# Nanobody design against the FAD assembly factor SdhE

The target is SdhE from Alphaproteobacteria, a small protein that helps attach the FAD cofactor to succinate dehydrogenase. The site is a mostly helical surface that mixes aromatic and charged side chains.

Target sequence: MTEPKSLDFRKRRAAFRAWHRGTREADLMIGGFANAYLPEWDAAALDWFEALLEEQDVDVMAWAIGTQVVPARFESPWMEKLQRLDTISRTMR

Starting nanobody (VHH), 125 residues: QVQLQESGGGLVQAGGSLRLSCAASGRTISDLAMGWFRQAPGKEREFVATISASGGRIYYTDSVKGRFTISRDNAKNTVYLQMNSLKPDDTAVYYCAASDFGDVPIVGDYLVDYWGQGTQVTVSS

Numbering is sequential along each chain and does not follow an antibody scheme. Nothing here is measured: all structures and binding effects are computational predictions.

At the start, the binder's CDR3 lies along the target stretch from D8 to H20 and reaches target N35 and P39. CDR2 meets target W19, D27 and M92. Each mutant is built on, and compared with, the best design so far, called the working design. All substitutions are in the binder.

## 1. D103Y, P105R

Carrying D103Y and P105R, the binder is predicted to bind the target far less readily. In CDR3, D103 hydrogen bonds to target H20, while P105 rests against target W19 and N35. The mutant cannot be placed reliably, so its contacts are unknown. Losing the hydrogen bond or the rigid proline could each be responsible. The starting sequence remains the working design.

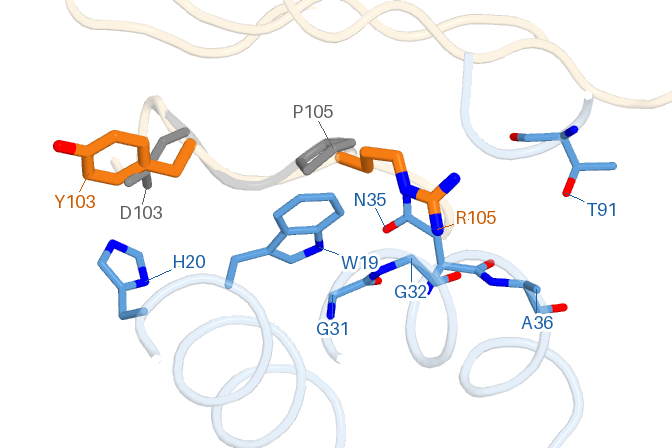
D103Y and P105R laid onto the earlier pose near target W19, H20 and N35, with old side chains gray, new ones orange and target residues blue. Only one of the repeated predictions is pictured each time, with dashes for its possible hydrogen bonds; some don't hold up in repeat predictions, and the text doesn't count them.

## 2. R57L, Y59W, L111W

With R57L, Y59W and L111W, the binder is expected to grip the target worse. In CDR2, R57 and Y59 both lie against target W19, and R57 also forms a salt bridge with target D27. L111 in CDR3 touches target R12 and A15. Leucine cannot keep the salt bridge, and the tryptophans may be too bulky, but no dependable pose emerges to tell these effects apart. None is kept.

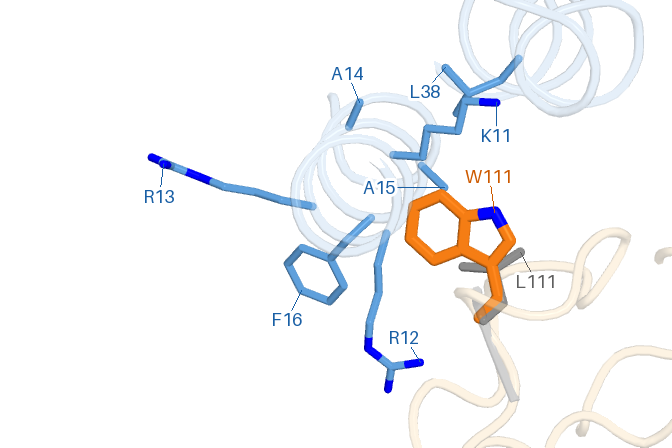
L111W laid onto the earlier pose near target K11, R12, A15 and F16.

## 3. D113Y

Put simply, D113Y makes the binder stick far less tightly in the model. D113, late in CDR3, forms a salt bridge with target R12, which an uncharged tyrosine cannot do. The mutant's position on the target is uncertain, but this lone substitution suggests that the charge pair is an important anchor. D113 stays.

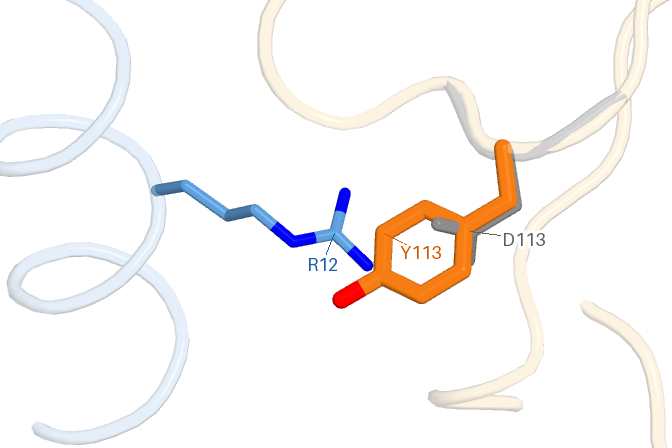
D113Y laid onto the earlier pose beside target R12.

## 4. V107K, Y110T, L111R

Given V107K, Y110T and L111R, the binder is predicted to bind much less readily. In CDR3, V107 touches target N35, Y110 spreads across target D8, K11, R12 and P39, and L111 leans on target R12 and A15. The mutant finds no convincing pose. Plausibly, it gives up a broad ring while bringing positive charge toward an already basic helix. The set is dropped.

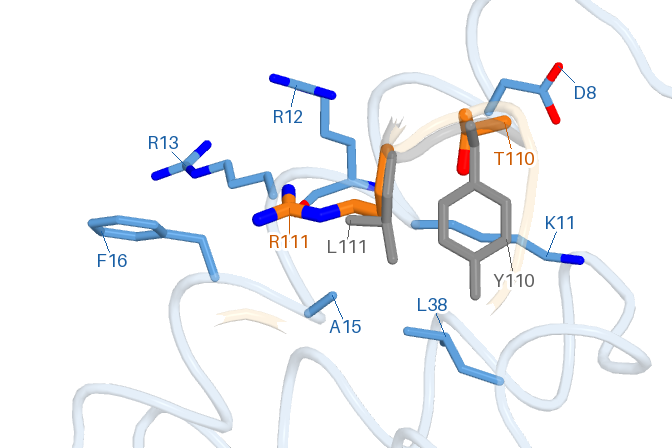
Y110T and L111R laid onto the earlier pose near target D8, K11, R12 and A15.

## 5. Y110W

With Y110W, the computed grip on the target is worse. Tryptophan keeps contact with target K11 and P39 and reaches target L38, but loses tyrosine's packing against target D8 and R12 and the backbone hydrogen bond to R12.

The pose also shifts. Binder F101 leaves target F16, and binder V104 and R57 stop packing against target W19, although R57 gains a hydrogen bond to its backbone. The larger ring appears to fit only by unseating other parts of the interface. Y110 is retained.

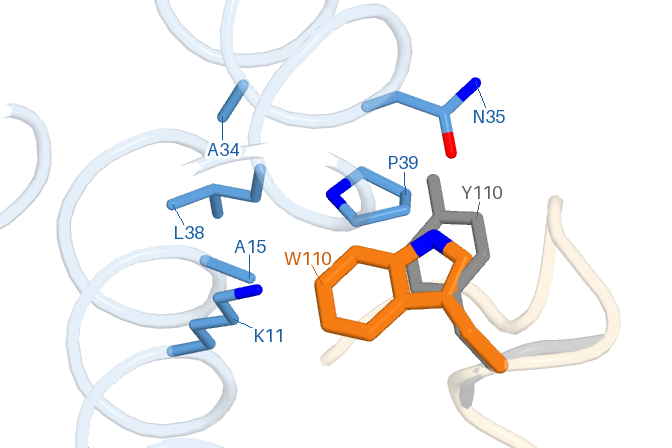
Y110W near target K11, L38 and P39, with the old binder laid onto the new pose.

## 6. I58W, Y59W, Y110V

Together, I58W, Y59W and Y110V make the binder stick far less tightly, as modelled. In CDR2, I58 only grazes target M92, while Y59 contacts target W19 and M92. Valine is too short to span the surface that Y110 covers, though the added CDR2 bulk may also hurt. The mutant's binding mode is unresolved, and it is set aside.

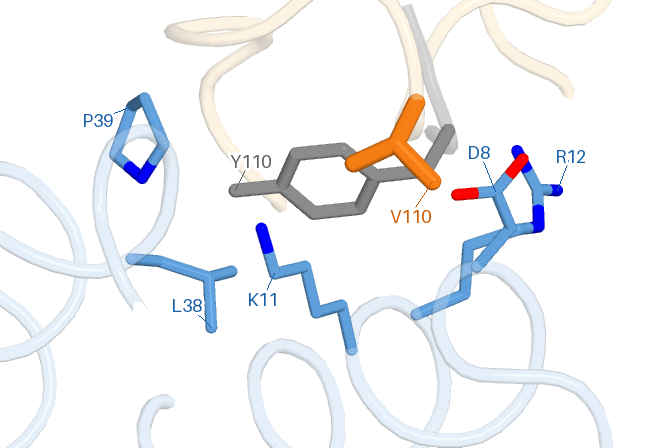
Y110V near target D8, K11, R12, L38 and P39.

## 7. Y59A, S99T, P105T

Bearing Y59A, S99T and P105T, the binder is expected to bind far less readily. Y59 and P105 both press on target W19, and S99, early in CDR3, just brushes target R12. Removing their rings probably weakens the packing around W19, but there is no trustworthy pose to confirm this. The working design is unchanged.

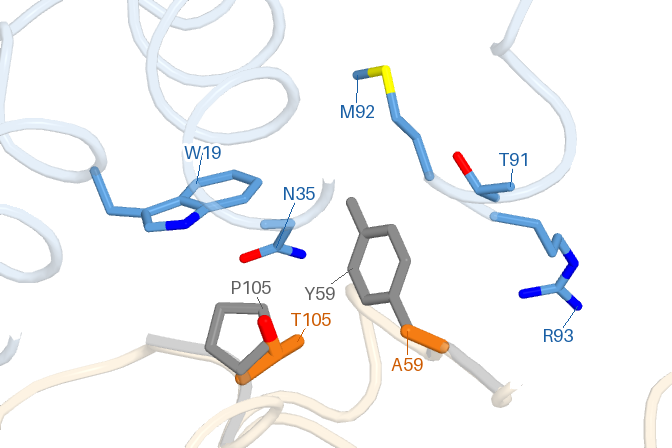
Y59A and P105T laid onto the earlier pose near target W19, N35 and M92.

## 8. F101L

With F101L, the binder is predicted to grip the target better. Leucine at this CDR3 position lies against target R12 and F16, just as phenylalanine does, while binder L111 loses its contact with target A15. The contacts alone do not explain the gain. A smaller, nonaromatic side chain may sit more comfortably against the arginine stem and the phenyl ring. This mutant becomes the working design.

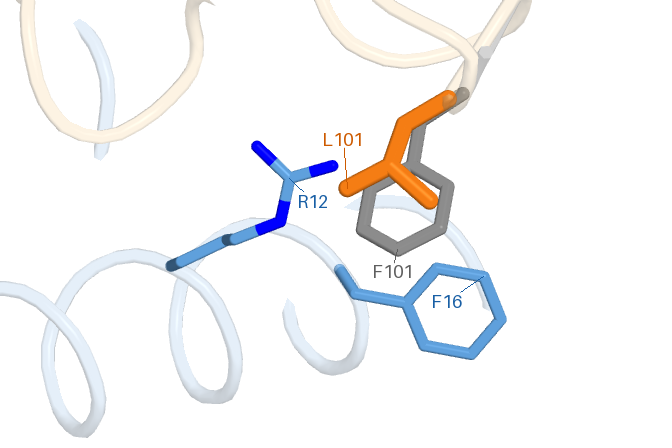
F101L beside target R12 and F16.

## 9. S99K, V104I, Y110F

In short, S99K, V104I and Y110F make the predicted binding far weaker. Lysine brings positive charge near target R12, isoleucine enlarges a CDR3 side chain set against target A15 and W19, and phenylalanine removes the hydroxyl of Y110. The mutant has no reliable placement, so blame cannot be assigned. All three are discarded.

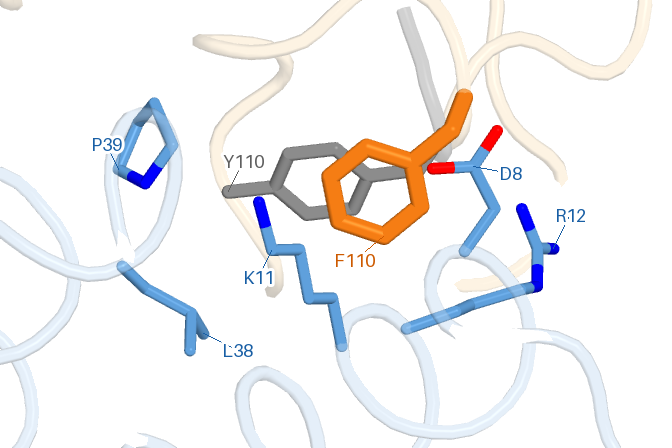
Y110F laid onto the earlier pose near target D8, K11, R12 and P39.

## 10. Y59T, V107L, D113Q

Carrying Y59T, V107L and D113Q, the binder binds far less readily in the prediction. Y59 rests on target W19, V107 on target N35 and P39, and D113 pairs with target R12. No clear pose results. Glutamine is polar but neutral, so the outcome agrees with D113Y in pointing to the charge, although the other substitutions may contribute. None carries forward.

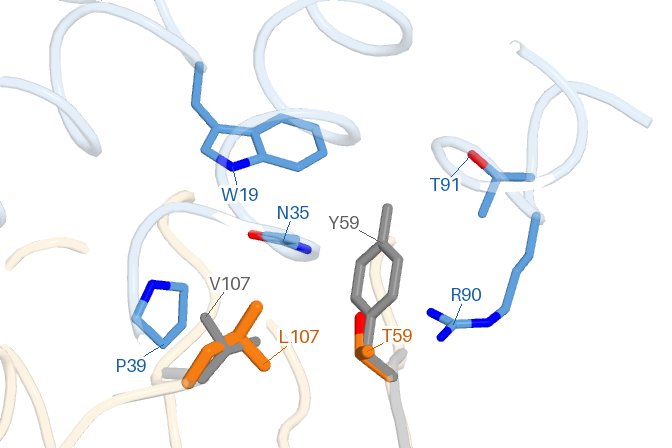
V107L and Y59T laid onto the earlier pose near target W19, N35 and P39.

## 11. V104A, Y110F

With V104A and Y110F, the modelled grip is much worse. Alanine shortens the side chain that meets target A15 and W19, and Y110 again loses its hydroxyl. The mutant cannot be positioned with confidence. Both mutants containing Y110F fare badly, but both also alter V104, so the hydroxyl's own worth is unknown. The pair is dropped.

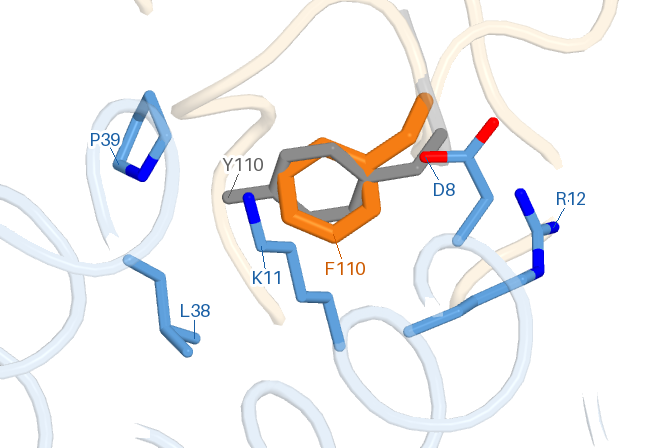
Y110F near target D8, K11, R12, L38 and P39.

## 12. V112T

Put simply, V112T is expected to make the binder stick far less tightly. V112 in CDR3 makes only glancing contact with target R12, yet swapping one methyl group for a hydroxyl leaves the pose uncertain. Target contacts do not account for this. The valine may instead support the loop through hydrophobic packing within the binder. V112 stays.

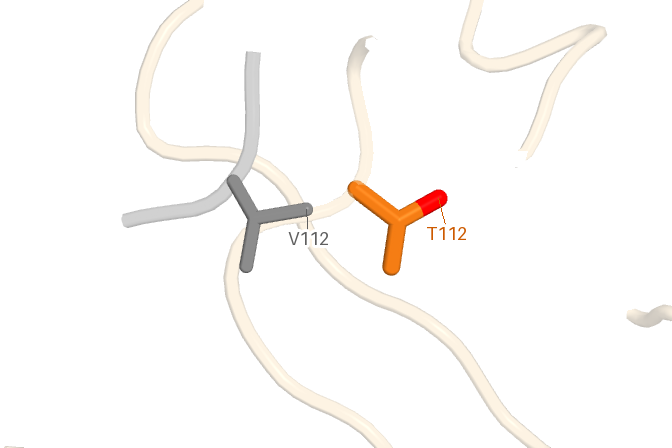
V112T, with no target residue close enough to be drawn.

## 13. L101E, L111S, V112H

Given L101E, L111S and V112H, the binder is predicted to bind far less readily. All three original side chains are hydrophobic and lie near target R12, with L101 also against target F16. Their polar replacements yield no credible pose. Glutamate could in principle pair with the arginine, but any such benefit fails to rescue this combination, which is not kept.

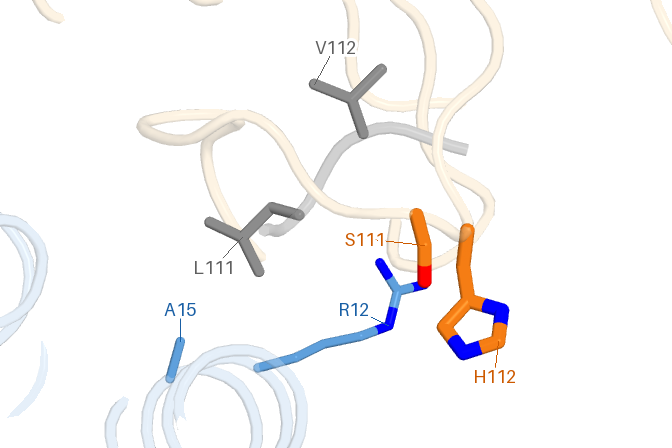
L111S and V112H laid onto the earlier pose near target R12 and A15.

## 14. S99G

With S99G, the binder is computed to grip the target far worse. Serine's faint contact with target R12 disappears, and glycine makes no lasting contact of its own. That seems too little to explain so large a drop. Serine may help hold CDR3 in shape, a role that flexible glycine would fill poorly. S99 is retained.

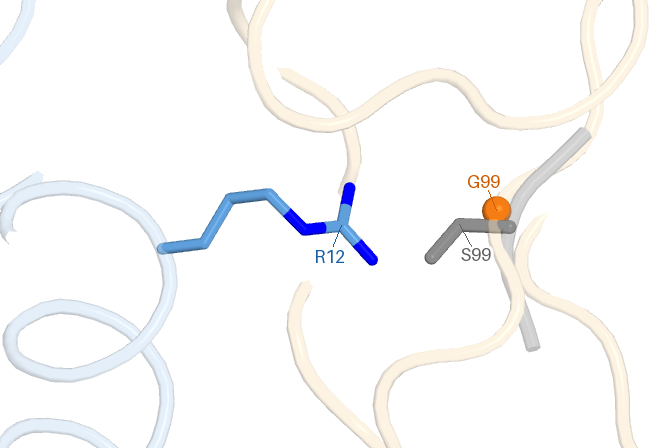
S99G near target R12.

## 15. R57Y, G108A

Together, R57Y and G108A make the binder stick more tightly in the model. Tyrosine gives up the salt bridge with target D27, keeps the packing against target W19 and adds target L28. In CDR3, alanine reaches target P39, where glycine has no steady contact. Both add nonpolar packing, which likely explains the gain, though neither is tested alone. Both enter the working design.

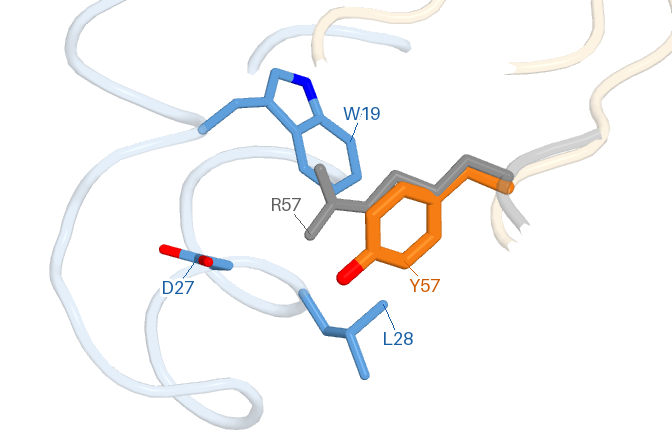
R57Y beside target W19, D27 and L28.

## 16. S99Y, V107T, L111F

Bearing S99Y, V107T and L111F, the binder is expected to bind much less readily. F111 keeps leucine's contacts with target R12 and adds target K11, L38 and P39. T107 only skims target N35, and Y99 makes no stable contact.

Elsewhere, hydrogen bonds form from binder Y57 to target D27, from the P105 backbone to target N35, and from Y110 to target D8. Binder D109 also moves away from the like charge of D8. However, binder L101 leaves target F16, and Y110 loses its backbone hydrogen bond to target R12. These losses, or a strained CDR3, seem to outweigh the new contacts. The set is discarded.

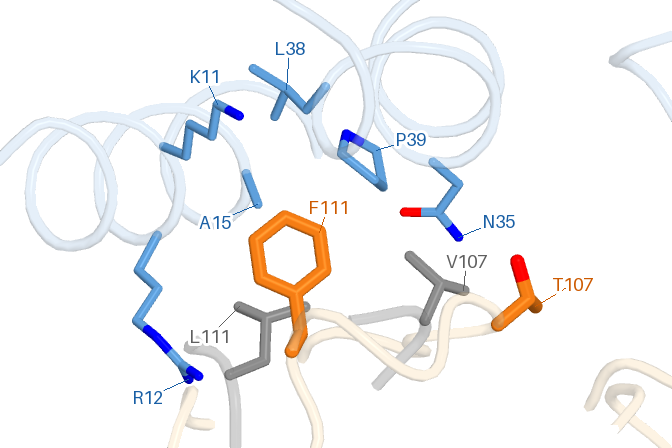
L111F and V107T near target K11, R12, N35, L38 and P39.

## 17. M34I

With M34I, the predicted grip is about the same. Neither methionine nor isoleucine at this CDR1 position makes steady contact with the target, which fits a neutral hydrophobic swap outside the interface. The working design keeps M34.

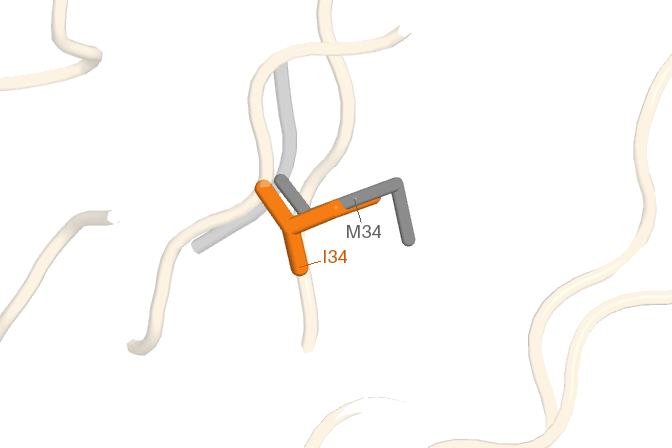
M34I, with no target residue near enough to be shown.

## 18. V104M, Y110D

In short, V104M and Y110D make the binder stick far less tightly, by prediction. Methionine lengthens the side chain that meets target A15, F16 and W19. Aspartate replaces Y110's broad ring with a negative charge close to target D8. Either could disrupt the fit, and the mutant settles into no dependable pose. Neither is kept.

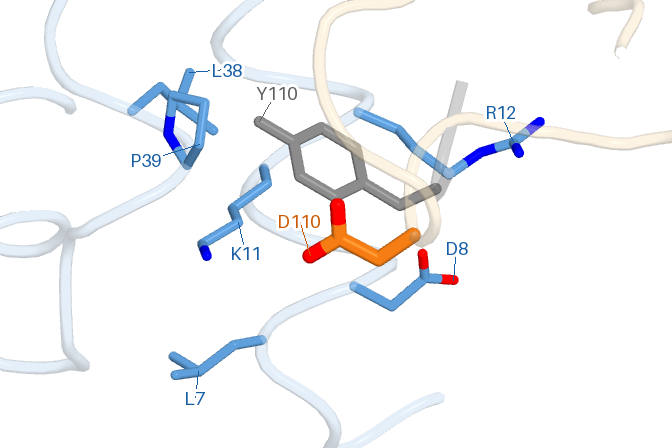
Y110D near target D8, K11, R12 and P39.

## 19. S52T, S54R, G55R

Carrying S52T, S54R and G55R, the binder is now predicted to bind more readily. None of the original CDR2 residues holds a steady target contact, and neither do T52 and R54. R55 comes close to target R24, a like-charge pairing that would normally be unfavorable. The contacts therefore do not explain the gain, and no single substitution can be credited. All three are carried forward.

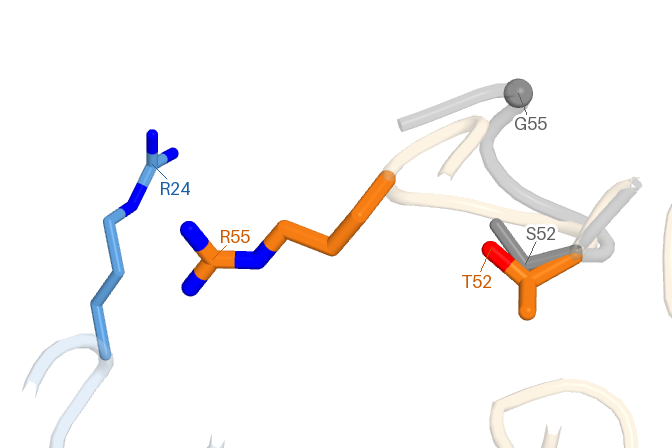
G55R and S52T, with target R24 shown and the old binder laid onto the new pose.

## The final design

The best design overall is mutant 19, which combines S52T, S54R, G55R, R57Y, F101L and G108A. Its predicted binding is far better than that of the start, and its interface is modelled with confidence.

Final sequence: QVQLQESGGGLVQAGGSLRLSCAASGRTISDLAMGWFRQAPGKEREFVATITARRGYIYYTDSVKGRFTISRDNAKNTVYLQMNSLKPDDTAVYYCAASDLGDVPIVADYLVDYWGQGTQVTVSS

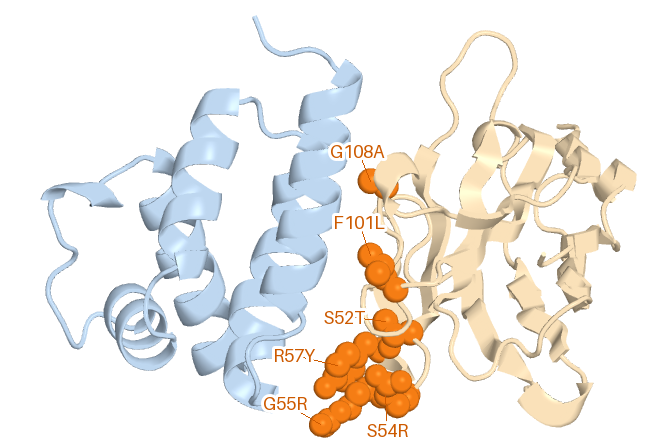
The whole final complex, with the target pale blue, the binder pale orange and side chains that differ from the start shown as orange spheres.

## What this target wants from a binder

The predictions favor a CDR3 that surrounds target R12. Binder D113 supplies the negative charge, Y110 and L111 offer packing and backbone hydrogen bonds, and L101 covers both R12 and target F16. Moderate size seems to suit this patch: leucine beats phenylalanine at 101, and tyrosine beats tryptophan at 110.

Around target W19, the favored design places rings and compact nonpolar side chains: binder Y57, Y59, V104 and P105. Binder V107 and A108 extend the packing to target N35 and P39. Support for these residues comes from combined substitutions, so their individual value is less certain. The salt bridge to target D27 appears dispensable when Y57 and A108 are present.

The predictions argue against neutralizing D113, adding bulk at 110, or making the hydrophobic CDR3 positions polar. They also favor leaving S99 and V112 alone, although both hardly touch the target. CDR2 positions 52, 54 and 55 have more room for change, but the gain there is unexplained and is no reason to seek like-charge contacts.